A nanobody against an actinomycete arsenate reductase

The target was an arsenate reductase from Actinomycetota, possibly one domain of it. The site combined helical residues with loops and offered exposed backbone, small nonpolar side chains and several charges.

Target sequence: MAVAEELGVEHDVVLYMKSPPDRATLERIVSGLEDPVEDLVRKDAKFKDLGLNADDYVGNPAAVVDLLVDHKALMQRPLIVKGDAAIIGRPKDRIGEFLTGS

Starting nanobody: EVQLVESGGGLVQPGGSLRLSCAASGVTFSIESVGWFRQAPGKGREFVATHFTINGVVRTNYADSVKGRFTISRDNAGNSVYLQMNSLRAEDTAVYYCLFNIRGRGPNGRVLPYWGQGTQVTVSS

Numbering runs sequentially along each chain rather than by an antibody scheme, and all mutations belong to the nanobody. Structures and binding effects alike were computed and would need testing in the laboratory.

The nanobody's CDR2 lay across the target's stretch from Glu27 to Leu33 and reached its Gly59 and Pro61, while CDR3 approached target Ala62 and Asp66. Each variant was built on, and compared with, the best design so far, here called the working design.

The first variant was p.Glu32Val + p.Phe52Leu. Glu32, in CDR1, had rested against target Ala62, and Phe52, in CDR2, against target Val37, Gly59 and Pro61. Predicted affinity was far lower, and no reliable arrangement of the complex emerged. Leucine may have covered the patch less well than a flat ring, though the lost glutamate could also have mattered.

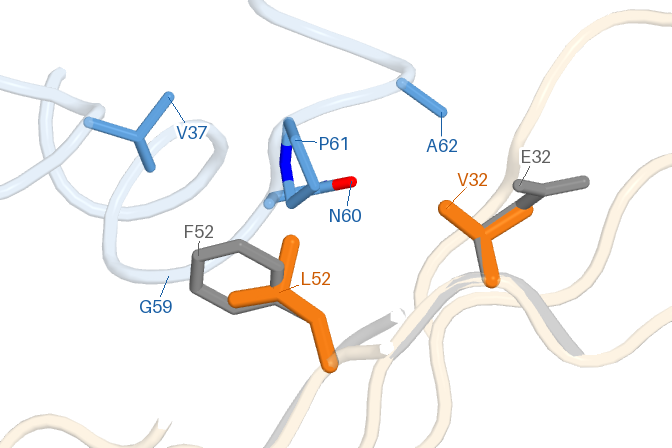
The mutations p.Glu32Val + p.Phe52Leu are overlaid on the earlier pose near target Val37, Pro61 and Ala62, with old side chains gray, new ones orange and target residues blue. In every panel, a dashed line is a polar contact in that particular model; the text goes by what most predictions agree on, which may be fewer bonds.

In p.Phe52Asp + p.Val111Leu, the same ring was exchanged along with a CDR3 valine that touched target Ala62. The variant was predicted to bind much worse and could not be placed with confidence. Burying a carboxylate against a nonpolar patch is costly, which made Asp52 the likelier cause.

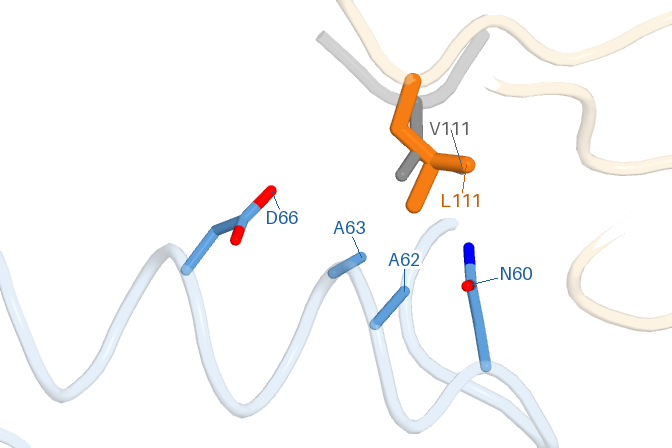
The p.Val111Leu site is overlaid on the earlier pose beside target Ala62 and Ala63.

Next came p.Asn55Leu + p.Arg59Trp, both in CDR2. Asn55 had leaned on target Arg28, and Arg59 had hydrogen-bonded to the backbone of target Val30 and Leu33. By the model, this variant was far less likely to bind, and its position was uncertain. Tryptophan probably could not reproduce arginine's array of hydrogen-bond donors, but neither change was isolated.

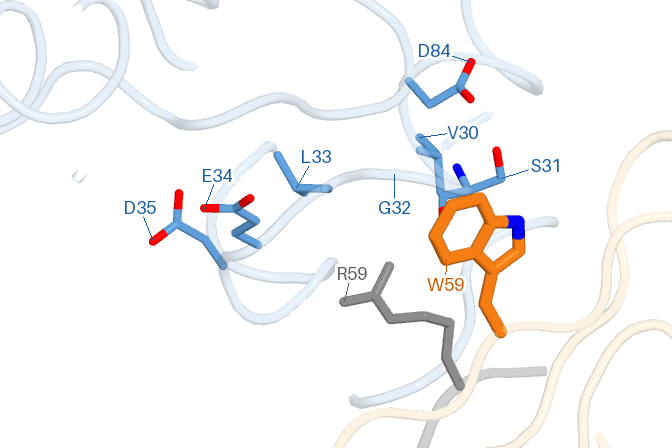
The p.Arg59Trp site is shown with target residues Val30 through Leu33.

The single mutation p.Asn55Asp turned the amide beside target Arg28 into a carboxylate. It was predicted to weaken binding greatly, leaving no dependable pose. An acid might seem a natural partner for arginine, but target Glu27 was also close, and repulsion or the loss of the amide's donor group may have outweighed any attraction.

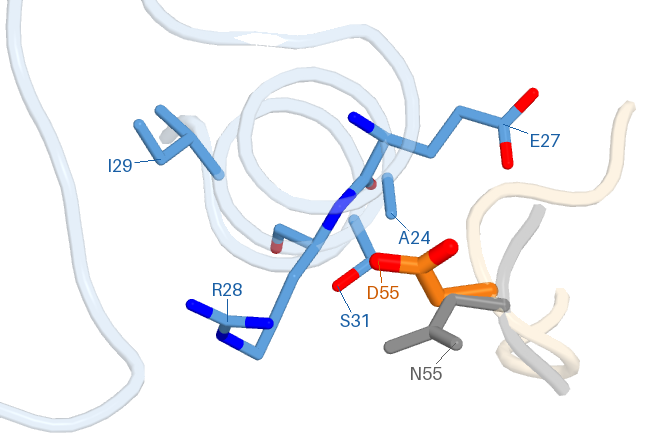
The mutation p.Asn55Asp is overlaid on the earlier pose near target Glu27 and Arg28.

The pair p.Phe52Tyr + p.Arg103Met added a hydroxyl to the ring over target Val37, Gly59 and Pro61, and replaced a CDR3 arginine that formed a salt bridge with target Asp66 while lying near the like-charged target Arg23. A much weaker binder was expected, with no settled docking. Methionine could not make the salt bridge, a plausible but unisolated cause.

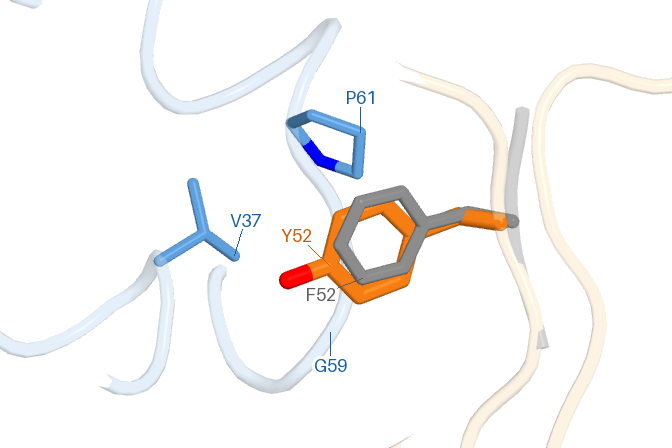
The p.Phe52Tyr site is overlaid on the earlier pose with target Val37, Gly59 and Pro61.

Two CDR3 residues changed in p.Gly104Pro + p.Val111Leu. Gly104 had made no lasting contact with the target, and Val111 had touched target Ala62. The variant was predicted to bind better and became the working design. Leu111 reached target Ala63 as well as Ala62, while Pro104 still had no steady partner. Elsewhere, binder Ser33 lost its hydrogen bond to the backbone of target Gly59, Phe52 drew away from that glycine, and Ile54 left target Pro61. Broader nonpolar contact or a loop stiffened by proline may have compensated, but the credit could not be divided.

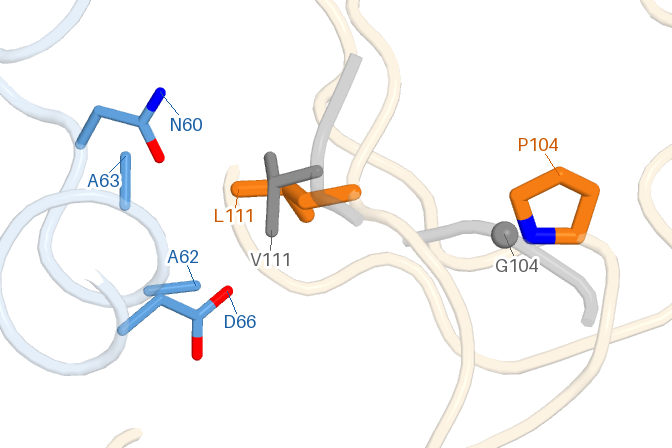
The mutations p.Gly104Pro + p.Val111Leu are shown with target Asn60, Ala62, Ala63 and Asp66.

The mutation p.Leu111Pro then replaced the leucine lying over the two target alanines. Predicted affinity fell steeply. The nanobody adopted a different pose, with Pro111 against target Val58 and Gly59. Proline's short reach and constrained backbone probably did not suit the original fit.

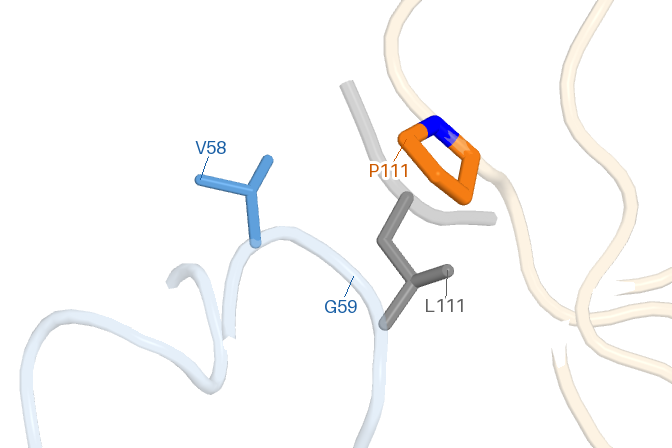
For p.Leu111Pro, the old binder is overlaid on the new pose near target Val58 and Gly59.

In p.Ser33Asp + p.Val57Ile, the CDR1 serine had only grazed target Gly59, Asn60 and Pro61, and the CDR2 valine had met target Ser31. The combination was much less likely to bind, by the model, which found no convincing placement. A charge near the target's loop or extra bulk against its serine could each have been responsible.

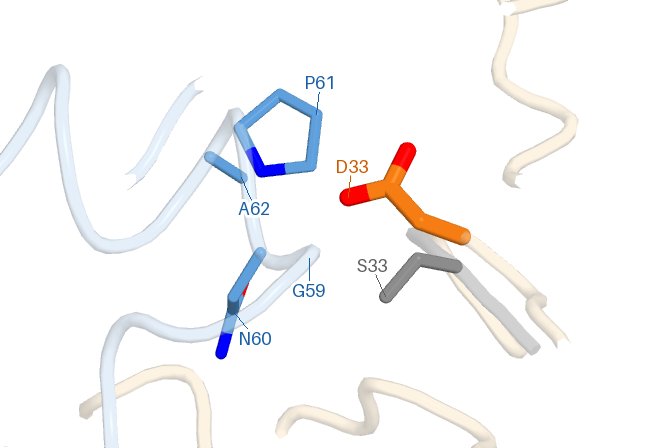
The p.Ser33Asp site is shown beside target Gly59, Asn60 and Pro61.

The variant p.Ile54Leu + p.Arg103Tyr altered a CDR2 isoleucine nestled against target Glu27, Val30 and Ser31, together with the arginine paired with target Asp66. It was expected to be a far weaker binder, and its pose was unresolved. Loss of the salt bridge may have been enough, so little could be concluded about leucine at 54.

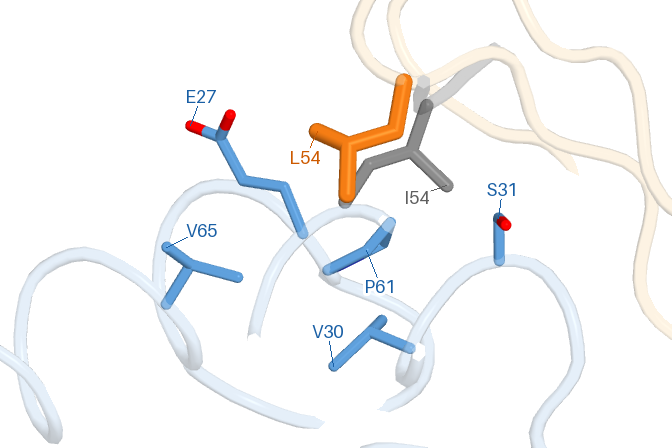
The p.Ile54Leu site is shown with target Glu27, Val30 and Ser31.

With p.Arg59Tyr, a single residue changed. In the working design, Arg59 lay against target Ser31 and hydrogen-bonded to the backbone of target Val30, Ser31 and Leu33. The mutation was predicted to weaken binding severely, and no trustworthy complex was obtained. Backbone carbonyls exposed at the end of a helix suit a positive, many-donor guanidinium group, for which a lone hydroxyl was probably a poor substitute.

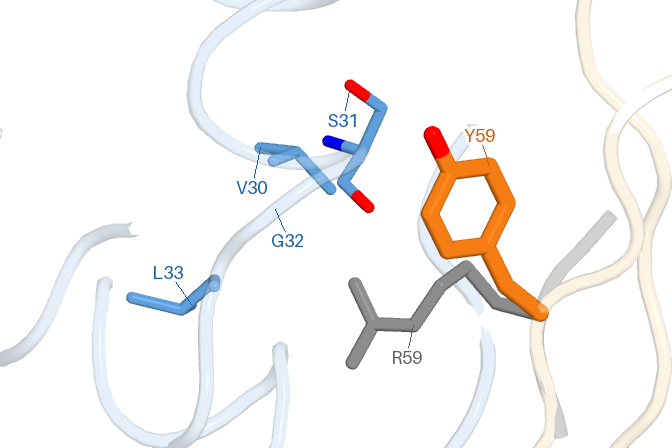
The mutation p.Arg59Tyr is overlaid on the earlier pose near target Val30, Ser31 and Leu33.

The pair p.Asn55Ser + p.Arg59Leu shortened the residue beside target Arg28 and made the backbone-binding arginine nonpolar. Predicted affinity was again far lower, without a well-defined pose. A leucine side chain donates no hydrogen bonds, which fitted the reading of the other Arg59 replacements, although serine may have contributed.

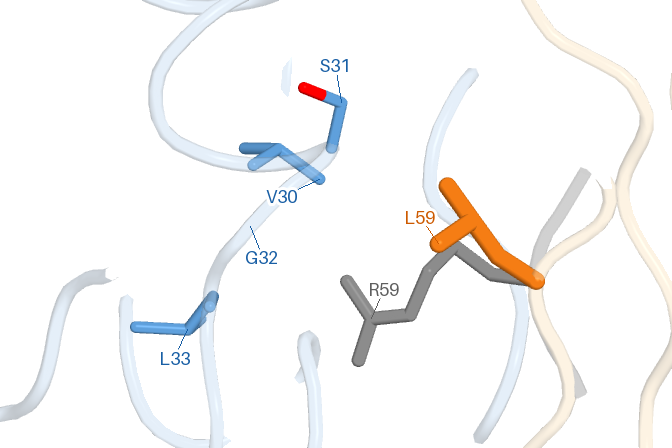
The p.Arg59Leu site is overlaid on the earlier pose beside target Val30 through Leu33.

The mutation p.Arg103Lys kept a positive charge at the position that bridged to target Asp66 and neighbored target Arg23. The variant was predicted to bind far worse, and the model could not settle on a complex. Charge alone was apparently insufficient; arginine's longer reach and ability to engage both carboxylate oxygens may have been needed.

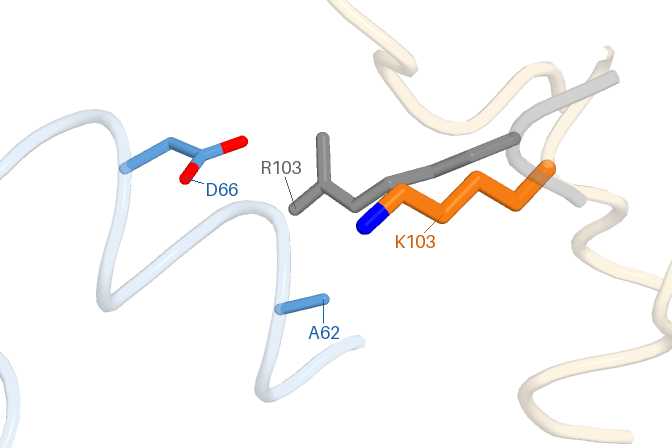
The mutation p.Arg103Lys is shown with target Ala62 and Asp66.

In p.Phe52Ile + p.Arg103His, the ring that now rested on target Pro61 and the partner of target Asp66 were exchanged together. Binding was much less likely, by the model, and the docking was indeterminate. Isoleucine lacks a flat face for the proline, and histidine is short and mostly neutral, so either could account for the result.

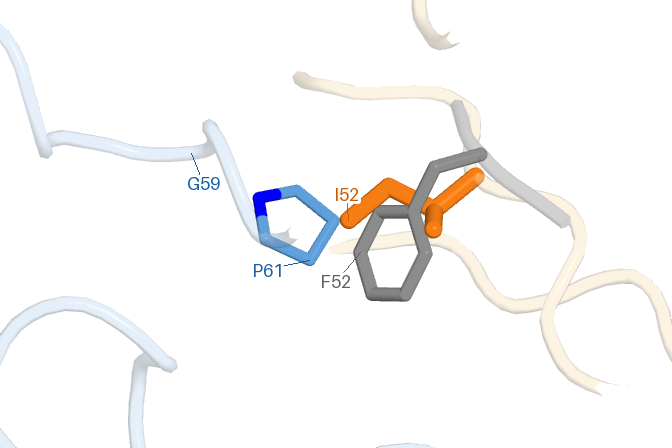
The p.Phe52Ile site is overlaid on the earlier pose near target Gly59 and Pro61.

The variant p.Phe52Leu + p.Asn55Arg changed the CDR2 residues touching target Pro61 and Arg28, respectively. A far weaker binder was expected, and no pose stood out. It gave up the aromatic ring and introduced a positive charge near a target arginine, two possible penalties that could not be separated.

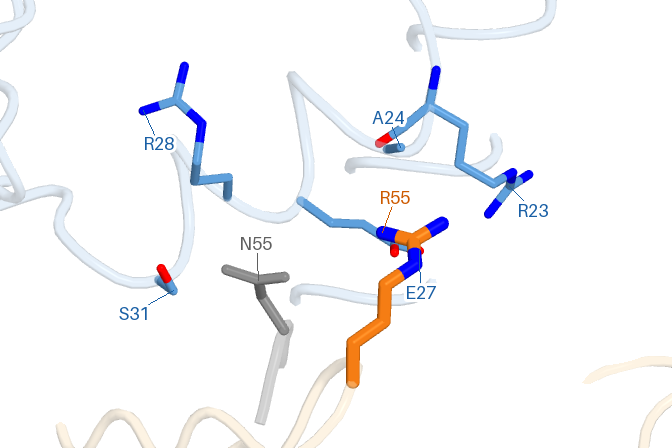
The p.Asn55Arg site is overlaid on the earlier pose near target Glu27, Arg28 and Ser31.

The mutation p.Ile54Arg put a long, charged side chain where isoleucine had fitted against target Glu27, Val30 and Ser31. It was predicted to weaken binding sharply, with no secure placement. Despite the nearby glutamate, this spot seemed to call for a compact nonpolar group that could sit against the valine.

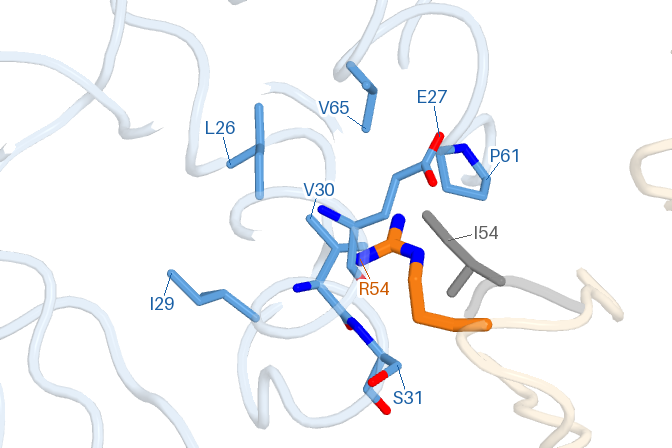
The mutation p.Ile54Arg is overlaid on the earlier pose among target Glu27, Val30 and Ser31.

With p.Arg103Ser, a small neutral residue replaced the arginine that was attracted to target Asp66 but close to target Arg23. Predicted affinity dropped a long way, and the pose became uncertain. Any relief from repulsion apparently counted for less than the lost salt bridge.

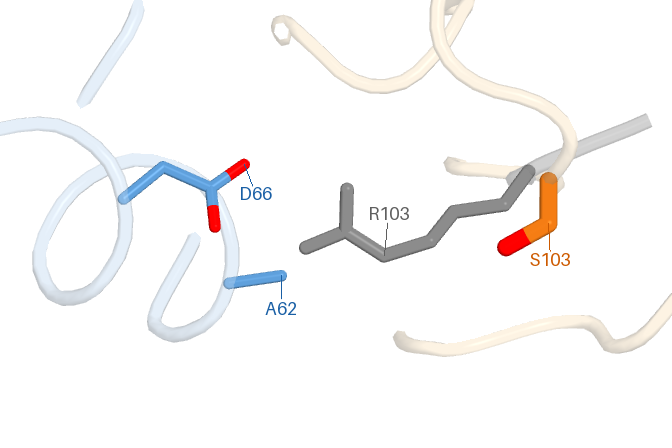
The mutation p.Arg103Ser is overlaid on the earlier pose near target Ala62 and Asp66.

The mutation p.Phe52Tyr was then made alone, on the ring lying against target Pro61. It was predicted to strengthen binding and was carried into the working design. Tyr52 kept the proline contact and gained no new partner, so the contacts did not explain the improvement. The result pointed to methionine as the problem in p.Phe52Tyr + p.Arg103Met, although that variant had a different CDR3 background.

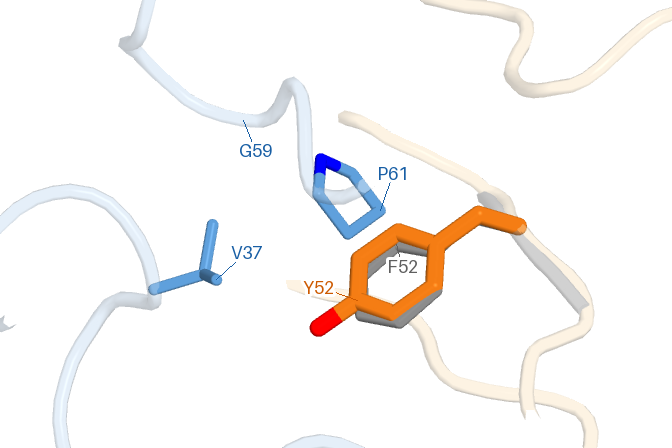
The mutation p.Phe52Tyr is shown with target Val37, Gly59 and Pro61.

The pair p.Asn55Arg + p.Leu111Val changed the neighbor of target Arg28 and restored valine where leucine covered target Ala62 and Ala63. The variant was predicted to bind much worse. Arg55 touched target Arg28 and Ser31, while Val111 kept both alanines and made a backbone hydrogen bond to target Asp66. Binder Asn101 gained contact with target Asn60, and binder Arg59 no longer lay against target Ser31. The added contacts did not explain the decline, though repulsion between Arg55 and target Arg28 may have played a part.

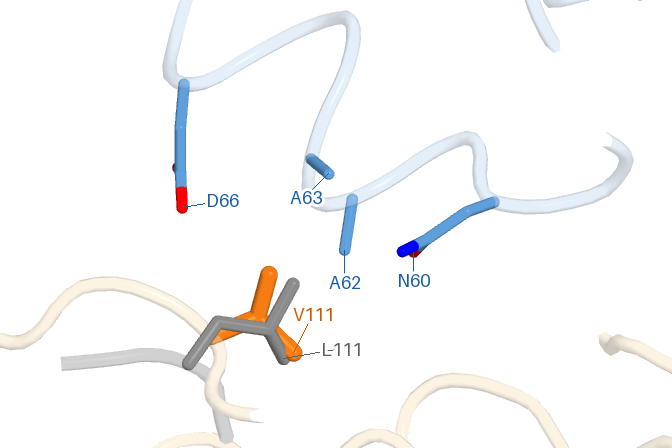
The p.Leu111Val site is shown with target Asn60, Ala62, Ala63 and Asp66.

The mutation p.Leu111Arg replaced the same leucine over target Ala62 and Ala63. By the model, the variant was far less likely to bind and had no clear position on the target. Alanine methyl groups offer nothing to a charge, and the nearby target Asp66 apparently did not compensate.

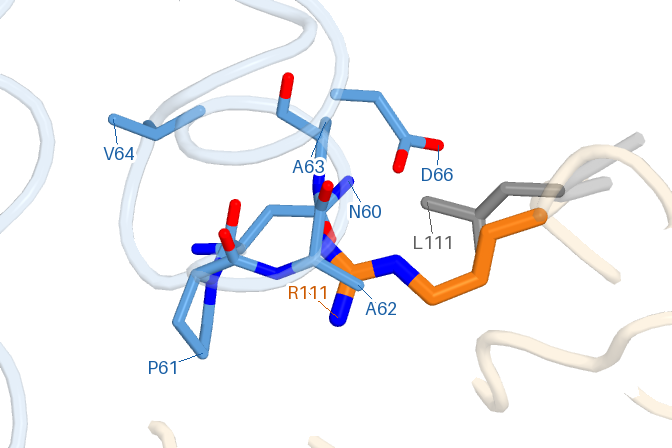
The mutation p.Leu111Arg is overlaid on the earlier pose near target Ala62, Ala63 and Asp66.

The best design overall carried p.Phe52Tyr + p.Gly104Pro + p.Val111Leu. It was expected to be a far stronger binder than the starting nanobody, and its interface was predicted with moderate confidence.

Final nanobody: EVQLVESGGGLVQPGGSLRLSCAASGVTFSIESVGWFRQAPGKGREFVATHYTINGVVRTNYADSVKGRFTISRDNAGNSVYLQMNSLRAEDTAVYYCLFNIRPRGPNGRLLPYWGQGTQVTVSS

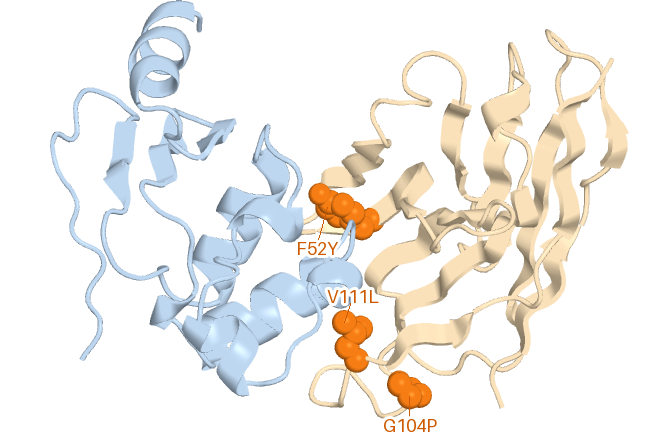
The whole final complex is shown with the target pale blue, the binder pale orange and the side chains that differ from the start as orange spheres.

The predictions favored a binder with two arginines as polar anchors, Arg59 at the backbone around target Ser31 and Leu33, and Arg103 at target Asp66. Between them, they favored an aromatic ring at 52, preferably tyrosine, over target Pro61, isoleucine at 54 against target Val30, and the neutral Asn55 beside target Arg28. Leucine at 111 suited target Ala62 and Ala63, though it was favored only in company with Pro104. Binder Glu32 and Val57 added contacts, as did Phe47 at target Val58 and Thr50 at the backbone of target Gly59, but none was tested alone. The changes to avoid, by the model, were replacing either arginine, even with lysine at 103, giving up the ring at 52, introducing charge at 54, 55 or 111, and placing proline at 111.